# Side-chain replacements in a minibinder against an M23 peptidase domain

The target is a peptidase M23 domain-containing protein from Streptomycetaceae.

Target sequence: MYRTLLLALTAAATWPVLPPTVIHPWAPPATPYGPGHRGIDLAAPPGTPVRAAAAGRVTFAGQVAGQGVLTITLPGTASPPLRTTYEPVRALVKEGSDVTAGQIVATAADTPSHCPDGCLHWGLLRGDIYLNPLLLLHRQAPSRLLPVVGVVEPG

Starting binder sequence: MEKVLKKIEKRIKKKFGAEMLDNPNYKMIIKDIREKNMSLEEQLKFLKELKEEFKGGKYQLEPGGFLVIGVKQMIKVVEKALQ

Predicted complex (target, then binder):
Amino acid sequence: MYRTLLLALTAAATWPVLPPTVIHPWAPPATPYGPGHRGIDLAAPPGTPVRAAAAGRVTFAGQVAGQGVLTITLPGTASPPLRTTYEPVRALVKEGSDVTAGQIVATAADTPSHCPDGCLHWGLLRGDIYLNPLLLLHRQAPSRLLPVVGVVEPG
Amino acid sequence: MEKVLKKIEKRIKKKFGAEMLDNPNYKMIIKDIREKNMSLEEQLKFLKELKEEFKGGKYQLEPGGFLVIGVKQMIKVVEKALQ
């Protein structure tokens, strides 16, 4: 069971922006309310194609605080299933769509205030827990951040 | 307390959209207020302290920008309730 689910996590996956240039790395806060970065910012001037990092279903495509946000839920990856997020974007797909890894699903939108040359904020979550999005790109044994990946039996 | 929390919810939804109500940081703040049964004065103190901590961080914007912009909106709701 573990090996099958781990292989699902390492199934076809890609950077959402190609070629990838990391502007702001994953740097989770030391305390729940402390300073940090709960995702990865990739260089992405407005109009840059944004690709689904992994196959899944679009579970949100809309505006949050005036910024376009796209969320793709990755079935069979964890409990609850992992979600990967992309902002700011102009979505090219609708909620409910199934997408494949590498499929262009959006374009980068206008520049956010914290990234004036334009970037894409790429996120990964399990429930309310932020995870390093680079976990999607690695073919590996279970990480400490994913020890319960796809195993729902321990409740 | 629930009247003020409902006003916060309405304000956040109006300013940021309904998806912000599922934001983990928003949920954590509301959970802390409820579990500690904070008075309005305690809520205001708590939110102002959060606002000051957020000013110190480099990458404080999360999906939807909640930690900085959202806490400012919550403060406005609590301040009005204290009038």

Each effect described rests on a computed assessment of a predicted interface, so neither structures nor outcomes are measured.

## Contacts with target Ala65 and Tyr33

Variant F16M, in binder helix 1, is predicted to bind more tightly than the starting design and becomes the reference, the design on which further replacements are made and judged. Like phenylalanine, methionine rests against target Ala65 and shares a backbone hydrogen bond with it. The difference appears elsewhere, as binder Phe66 gains contact with target Val64, Ala65 and Gln67, so any benefit may be indirect.

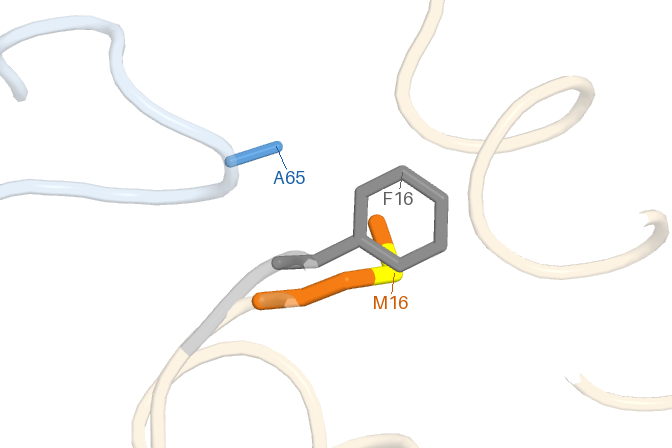
F16M is shown beside target Ala65, with the old side chain in gray, the new one in orange and the target residue in blue. Dashes in these pictures mark polar contacts in a single prediction; the text follows the consensus of the predictions, so the two can differ.

With L50I, in helix 4, predicted binding improves, and this variant becomes the reference. Both isomers lie against target Tyr33, but isoleucine branches closer to the backbone. That shape may adjust how the helix sits, since binder Glu53 gains a hydrogen bond to target Thr31 and contact with Gly34. Some contacts are given up, including that of binder Glu19 with target Val64.

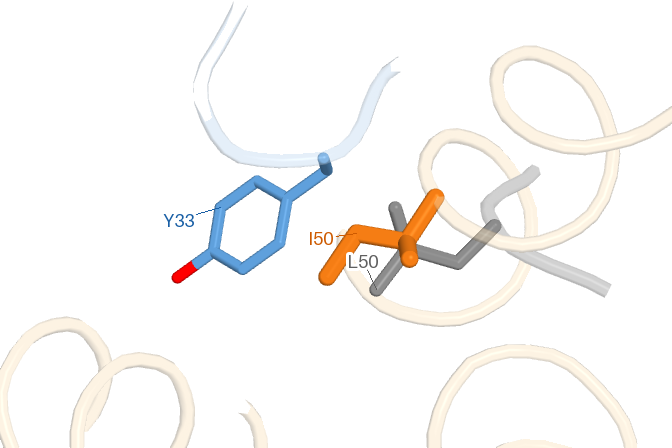
L50I is shown beside target Tyr33.

## The face formed by binder helices 2 and 3

Variant P24Y is predicted to lower affinity greatly and is set aside. In the reference, the compact ring of binder Pro24 nestles against target Leu125, Asp128 and Tyr130. Tyrosine may be too large for this site, but the variant cannot be placed reliably on the target, so its contacts are unknown.

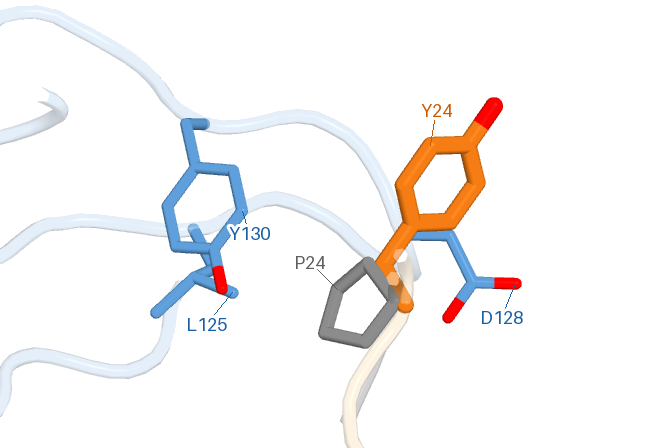
P24Y is laid onto the reference pose, with target Leu125, Asp128 and Tyr130.

Variant E19D is expected to bind far more loosely than the reference. Aspartate keeps the charge and the contact with target Phe60 but is one methylene shorter. Elsewhere, binder Leu61 leaves target His114, while binder Glu62 meets target His121. The reach of glutamate may matter, although these changes do not readily explain so large a loss.

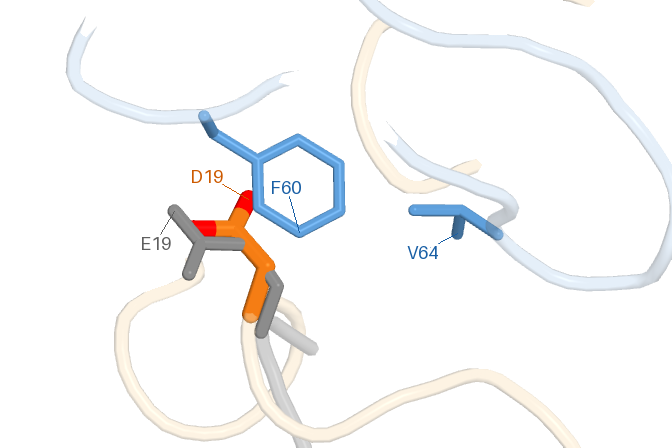
E19D is shown with target Phe60 and Val64.

With D32K, modelled binding suffers. Binder Asp32 forms a hydrogen bond to target Tyr33, whereas the longer, positively charged lysine finds no lasting partner. The backbone hydrogen bonds from binder Met28 and Ile29 to Tyr33 also disappear, as does the salt bridge between binder Glu62 and target Arg38. New bonds from binder Glu53 to the target backbone apparently do not compensate.

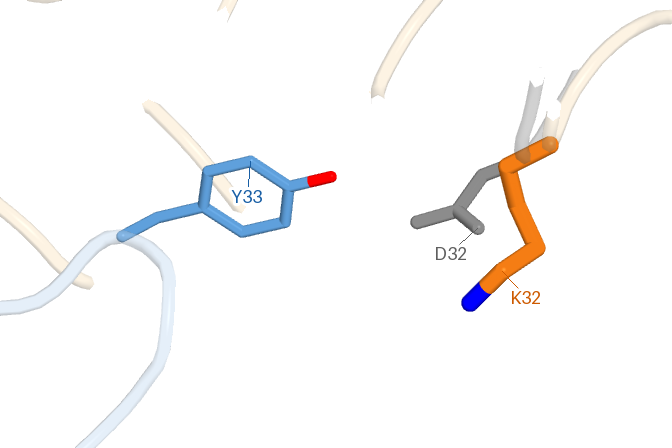
D32K is shown beside target Tyr33.

Variant M20Q is classed by the prediction as affinity-lowering, so the reference remains F16M/L50I. Binder Met20 only grazes target Val64. Glutamine makes fuller contact, but it brings a polar amide toward a hydrocarbon side chain, plausibly a poor match. Binder Glu53 also loses its hold on target Thr31 and Gly34.

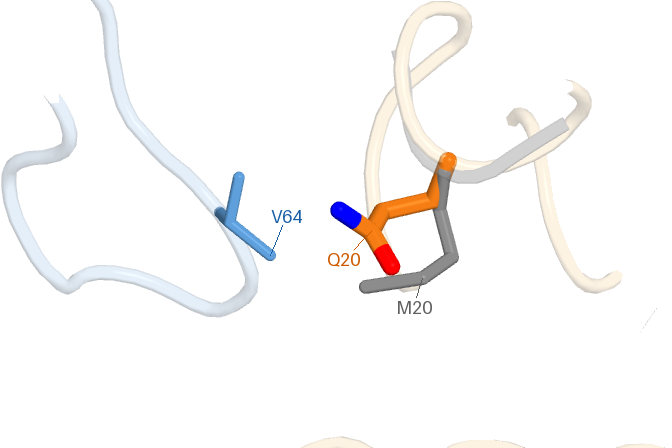
M20Q is shown beside target Val64.

## The target's Tyr33 loop and Val64 strand

Variant F54N, in helix 4, is computed to bind more tightly and becomes the reference. Binder Phe54 leans on target Pro35, whereas asparagine forms a hydrogen bond to the backbone of target Tyr33. A small amide may suit this site because loops often leave backbone groups free to pair. Binder Glu53 takes up the contact with Pro35 and binder Glu19 regains target Val64, although binder Glu62 loses its salt bridge to target Arg38.

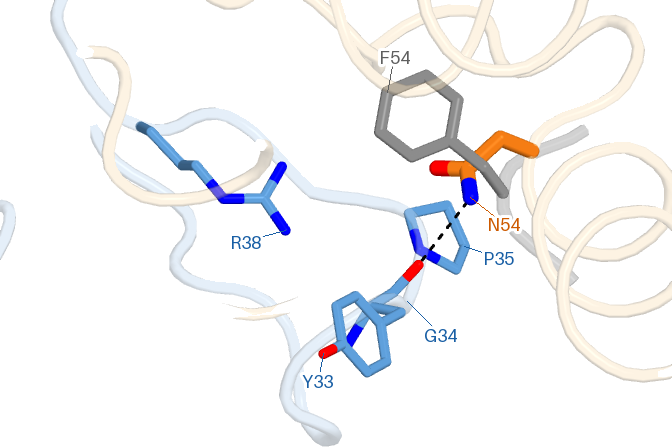
F54N is shown with target Tyr33, Gly34, Pro35 and Arg38.

In the case of M20Y, predicted binding is essentially unaffected, and methionine stays. Tyrosine lies more fully against target Val64, and the binder shifts its pose. Binder Asn25 gains a hydrogen bond to target Arg38, while binder Glu53 loses its bond to target Thr31. Taken with M20Q, this suggests that closer contact with Val64 is not in itself an advantage.

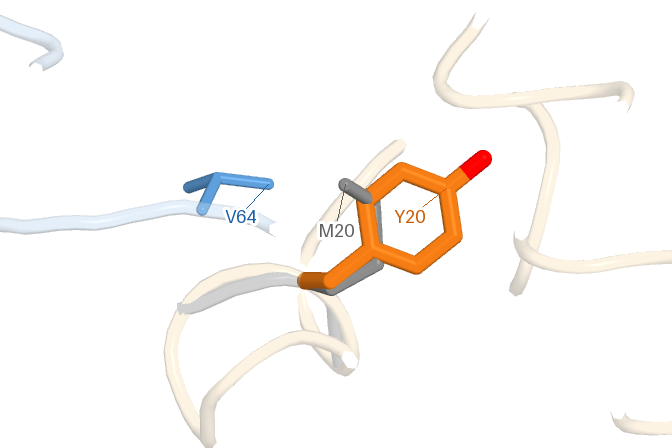
M20Y is shown beside target Val64.

Variant F46M, in helix 4, is predicted to preserve affinity and is not carried forward. Binder Phe46 touches target Tyr33, while the flexible methionine makes no persistent contact with the target. This aromatic contact therefore seems dispensable, perhaps because other binder residues still surround Tyr33.

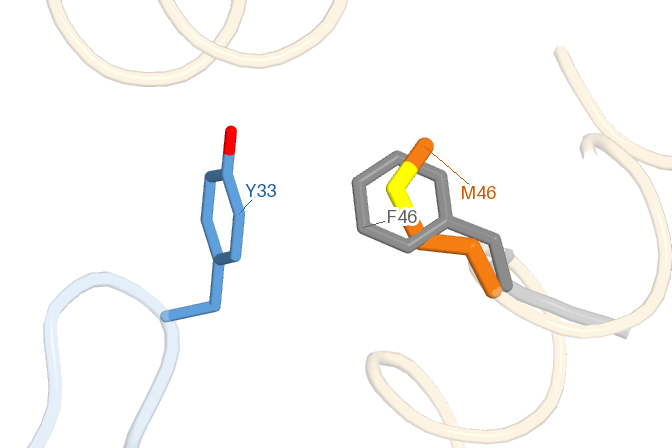
F46M is shown beside target Tyr33.

## The binder's loop and helix 3

Variant Y59F is probably indistinguishable from the reference in modelled binding and is not adopted. Tyr59, in the binder loop, lies against target His24 and His37. Without its hydroxyl group the ring no longer stays in contact with the target, which suggests that those interactions contribute little.

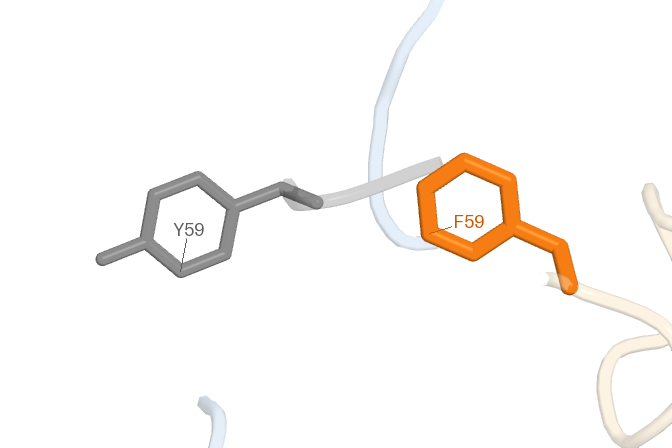
Y59F is shown with the old binder laid onto the new pose and no target residue near enough to draw.

With K27Y, in helix 3, predicted binding suffers severely. Binder Lys27 forms a salt bridge with target Asp128. Tyrosine still reaches the aspartate but offers no positive charge, the likeliest reason for the loss. Binder Met28 also parts from target Pro32, and a restored salt bridge between binder Glu62 and target Arg38 does not make up the difference.

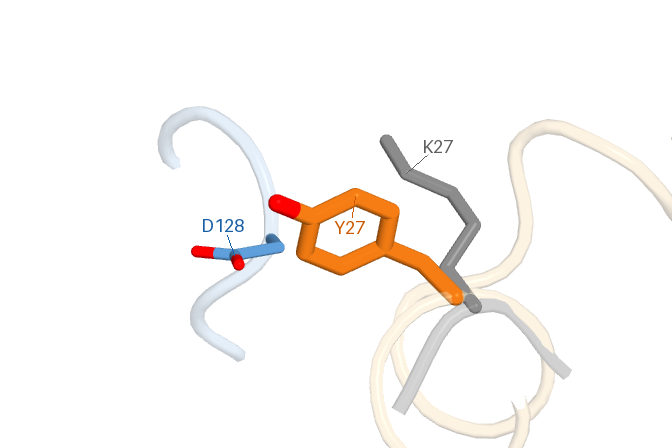
K27Y is shown beside target Asp128.

Variant N25F, in the same helix, is computed to lower affinity. Binder Asn25 sits at the fringe of target Pro32, Tyr33, Arg38 and Tyr130, while phenylalanine presses directly against Tyr33 and Arg38. No lost contact accounts for the result, but a bulky nonpolar ring may be ill suited to these partly polar surroundings.

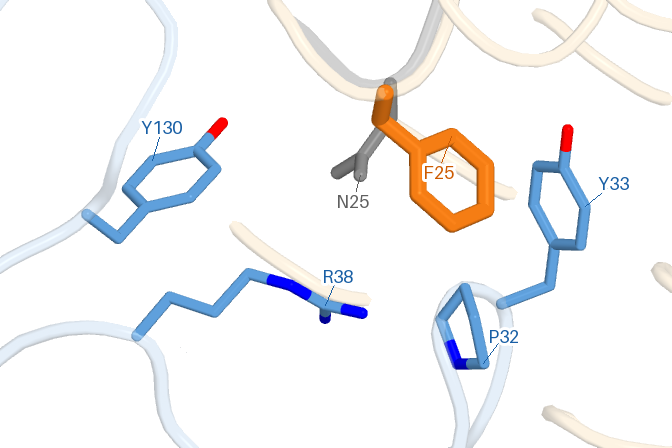
N25F is shown with target Pro32, Tyr33, Arg38 and Tyr130.

Variant E62Q is expected to bind about as tightly as the reference, and glutamate is retained. In this reference, Glu62 of the binder loop only skims target Arg38, Glu87 and His121. Neutral glutamine forms hydrogen bonds to target His37 and Asp41 and settles against His121. The negative charge thus appears unnecessary, and the added bonds bring no evident net gain.

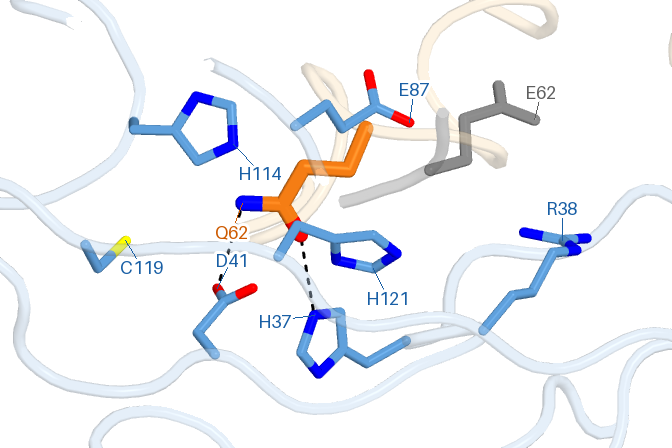
E62Q is shown among target residues including His37, Arg38, Asp41, Glu87 and His121.

As for the neighboring replacement L61V, predicted binding is about unchanged, and leucine stays. Binder Leu61 contacts target His114, whereas the shorter valine contacts target His37. One aliphatic contact with a histidine ring seems to serve as well as the other.

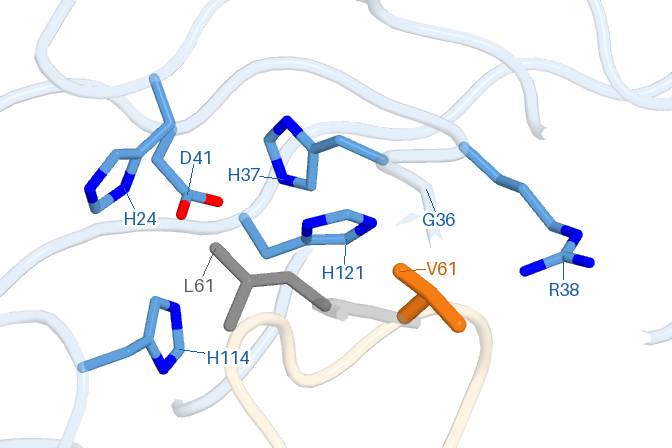
L61V is shown among target residues including His24, His37, His114 and His121.

Variant D32S, in helix 3, is predicted to weaken affinity, leaving F16M/L50I/F54N as the reference. Serine preserves the hydrogen bond to target Tyr33, but the backbone bond from binder Ile29 to that residue is lost, just as with lysine. Aspartate may therefore help to position Tyr33 against the helix in a way that a small neutral hydroxyl cannot.

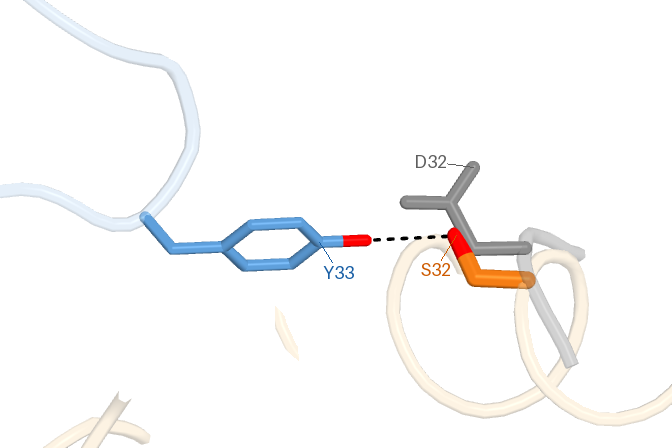
D32S is shown beside target Tyr33.

## Binder helix 1 and the interface as a whole

Variant M16F, which restores the starting residue, is predicted to bind more tightly and becomes the reference. The packing and backbone hydrogen bond with target Ala65 persist, and binder Lys27 gains closer contact with target Asp128. The opposite replacement is favored before Ile50 and Asn54 are present, so the preference may depend on the surrounding sequence or reflect variation between predictions. The local contacts do not explain it.

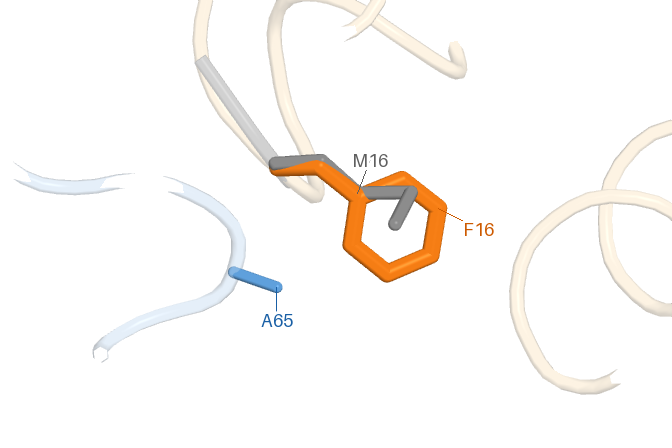
M16F is shown beside target Ala65.

The best design overall is thus L50I/F54N relative to the starting sequence. It is predicted to bind far better than the starting design, and its interface is modelled with confidence.

Final binder sequence: MEKVLKKIEKRIKKKFGAEMLDNPNYKMIIKDIREKNMSLEEQLKFLKEIKEENKGGKYQLEPGGFLVIGVKQMIKVVEKALQ

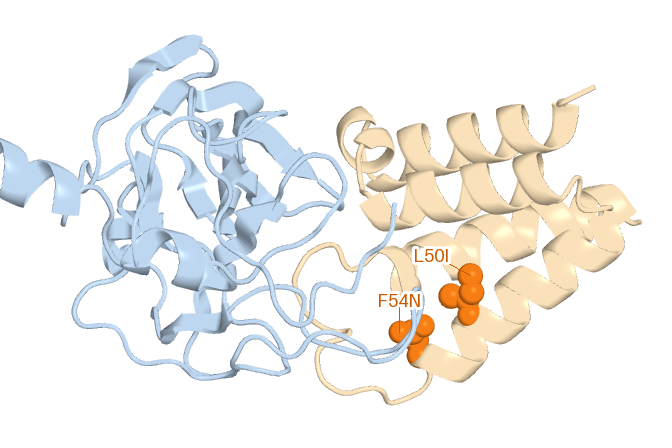
The final complex is shown with the target in pale blue, the binder in pale orange and the side chains changed by L50I/F54N as orange spheres.

## What the target asks of a binder

The predictions favor a binder that surrounds target Tyr33 with both nonpolar packing and hydrogen bonds. Binder Met28, Ile29 and the branched Ile50 provide packing, Asp32 provides a carboxylate partner, and the small amide of Asn54 pairs with the target backbone. Beside target Asp128, they favor a compact proline at binder position 24 and a positively charged lysine at 27. Against target Phe60, they favor the longer glutamate over aspartate at binder position 19.

Binder positions 46, 59, 61 and 62 tolerate the conservative replacements tested. Position 20 accepts methionine or tyrosine, and position 16 takes a large nonpolar side chain, with phenylalanine preferred alongside Ile50 and Asn54.

The predictions weigh most heavily against tyrosine at binder position 24 or 27 and a shortened side chain at 19. They also disfavor lysine or serine at 32, glutamine at 20 and phenylalanine at 25, even though the last two increase local contact with the target.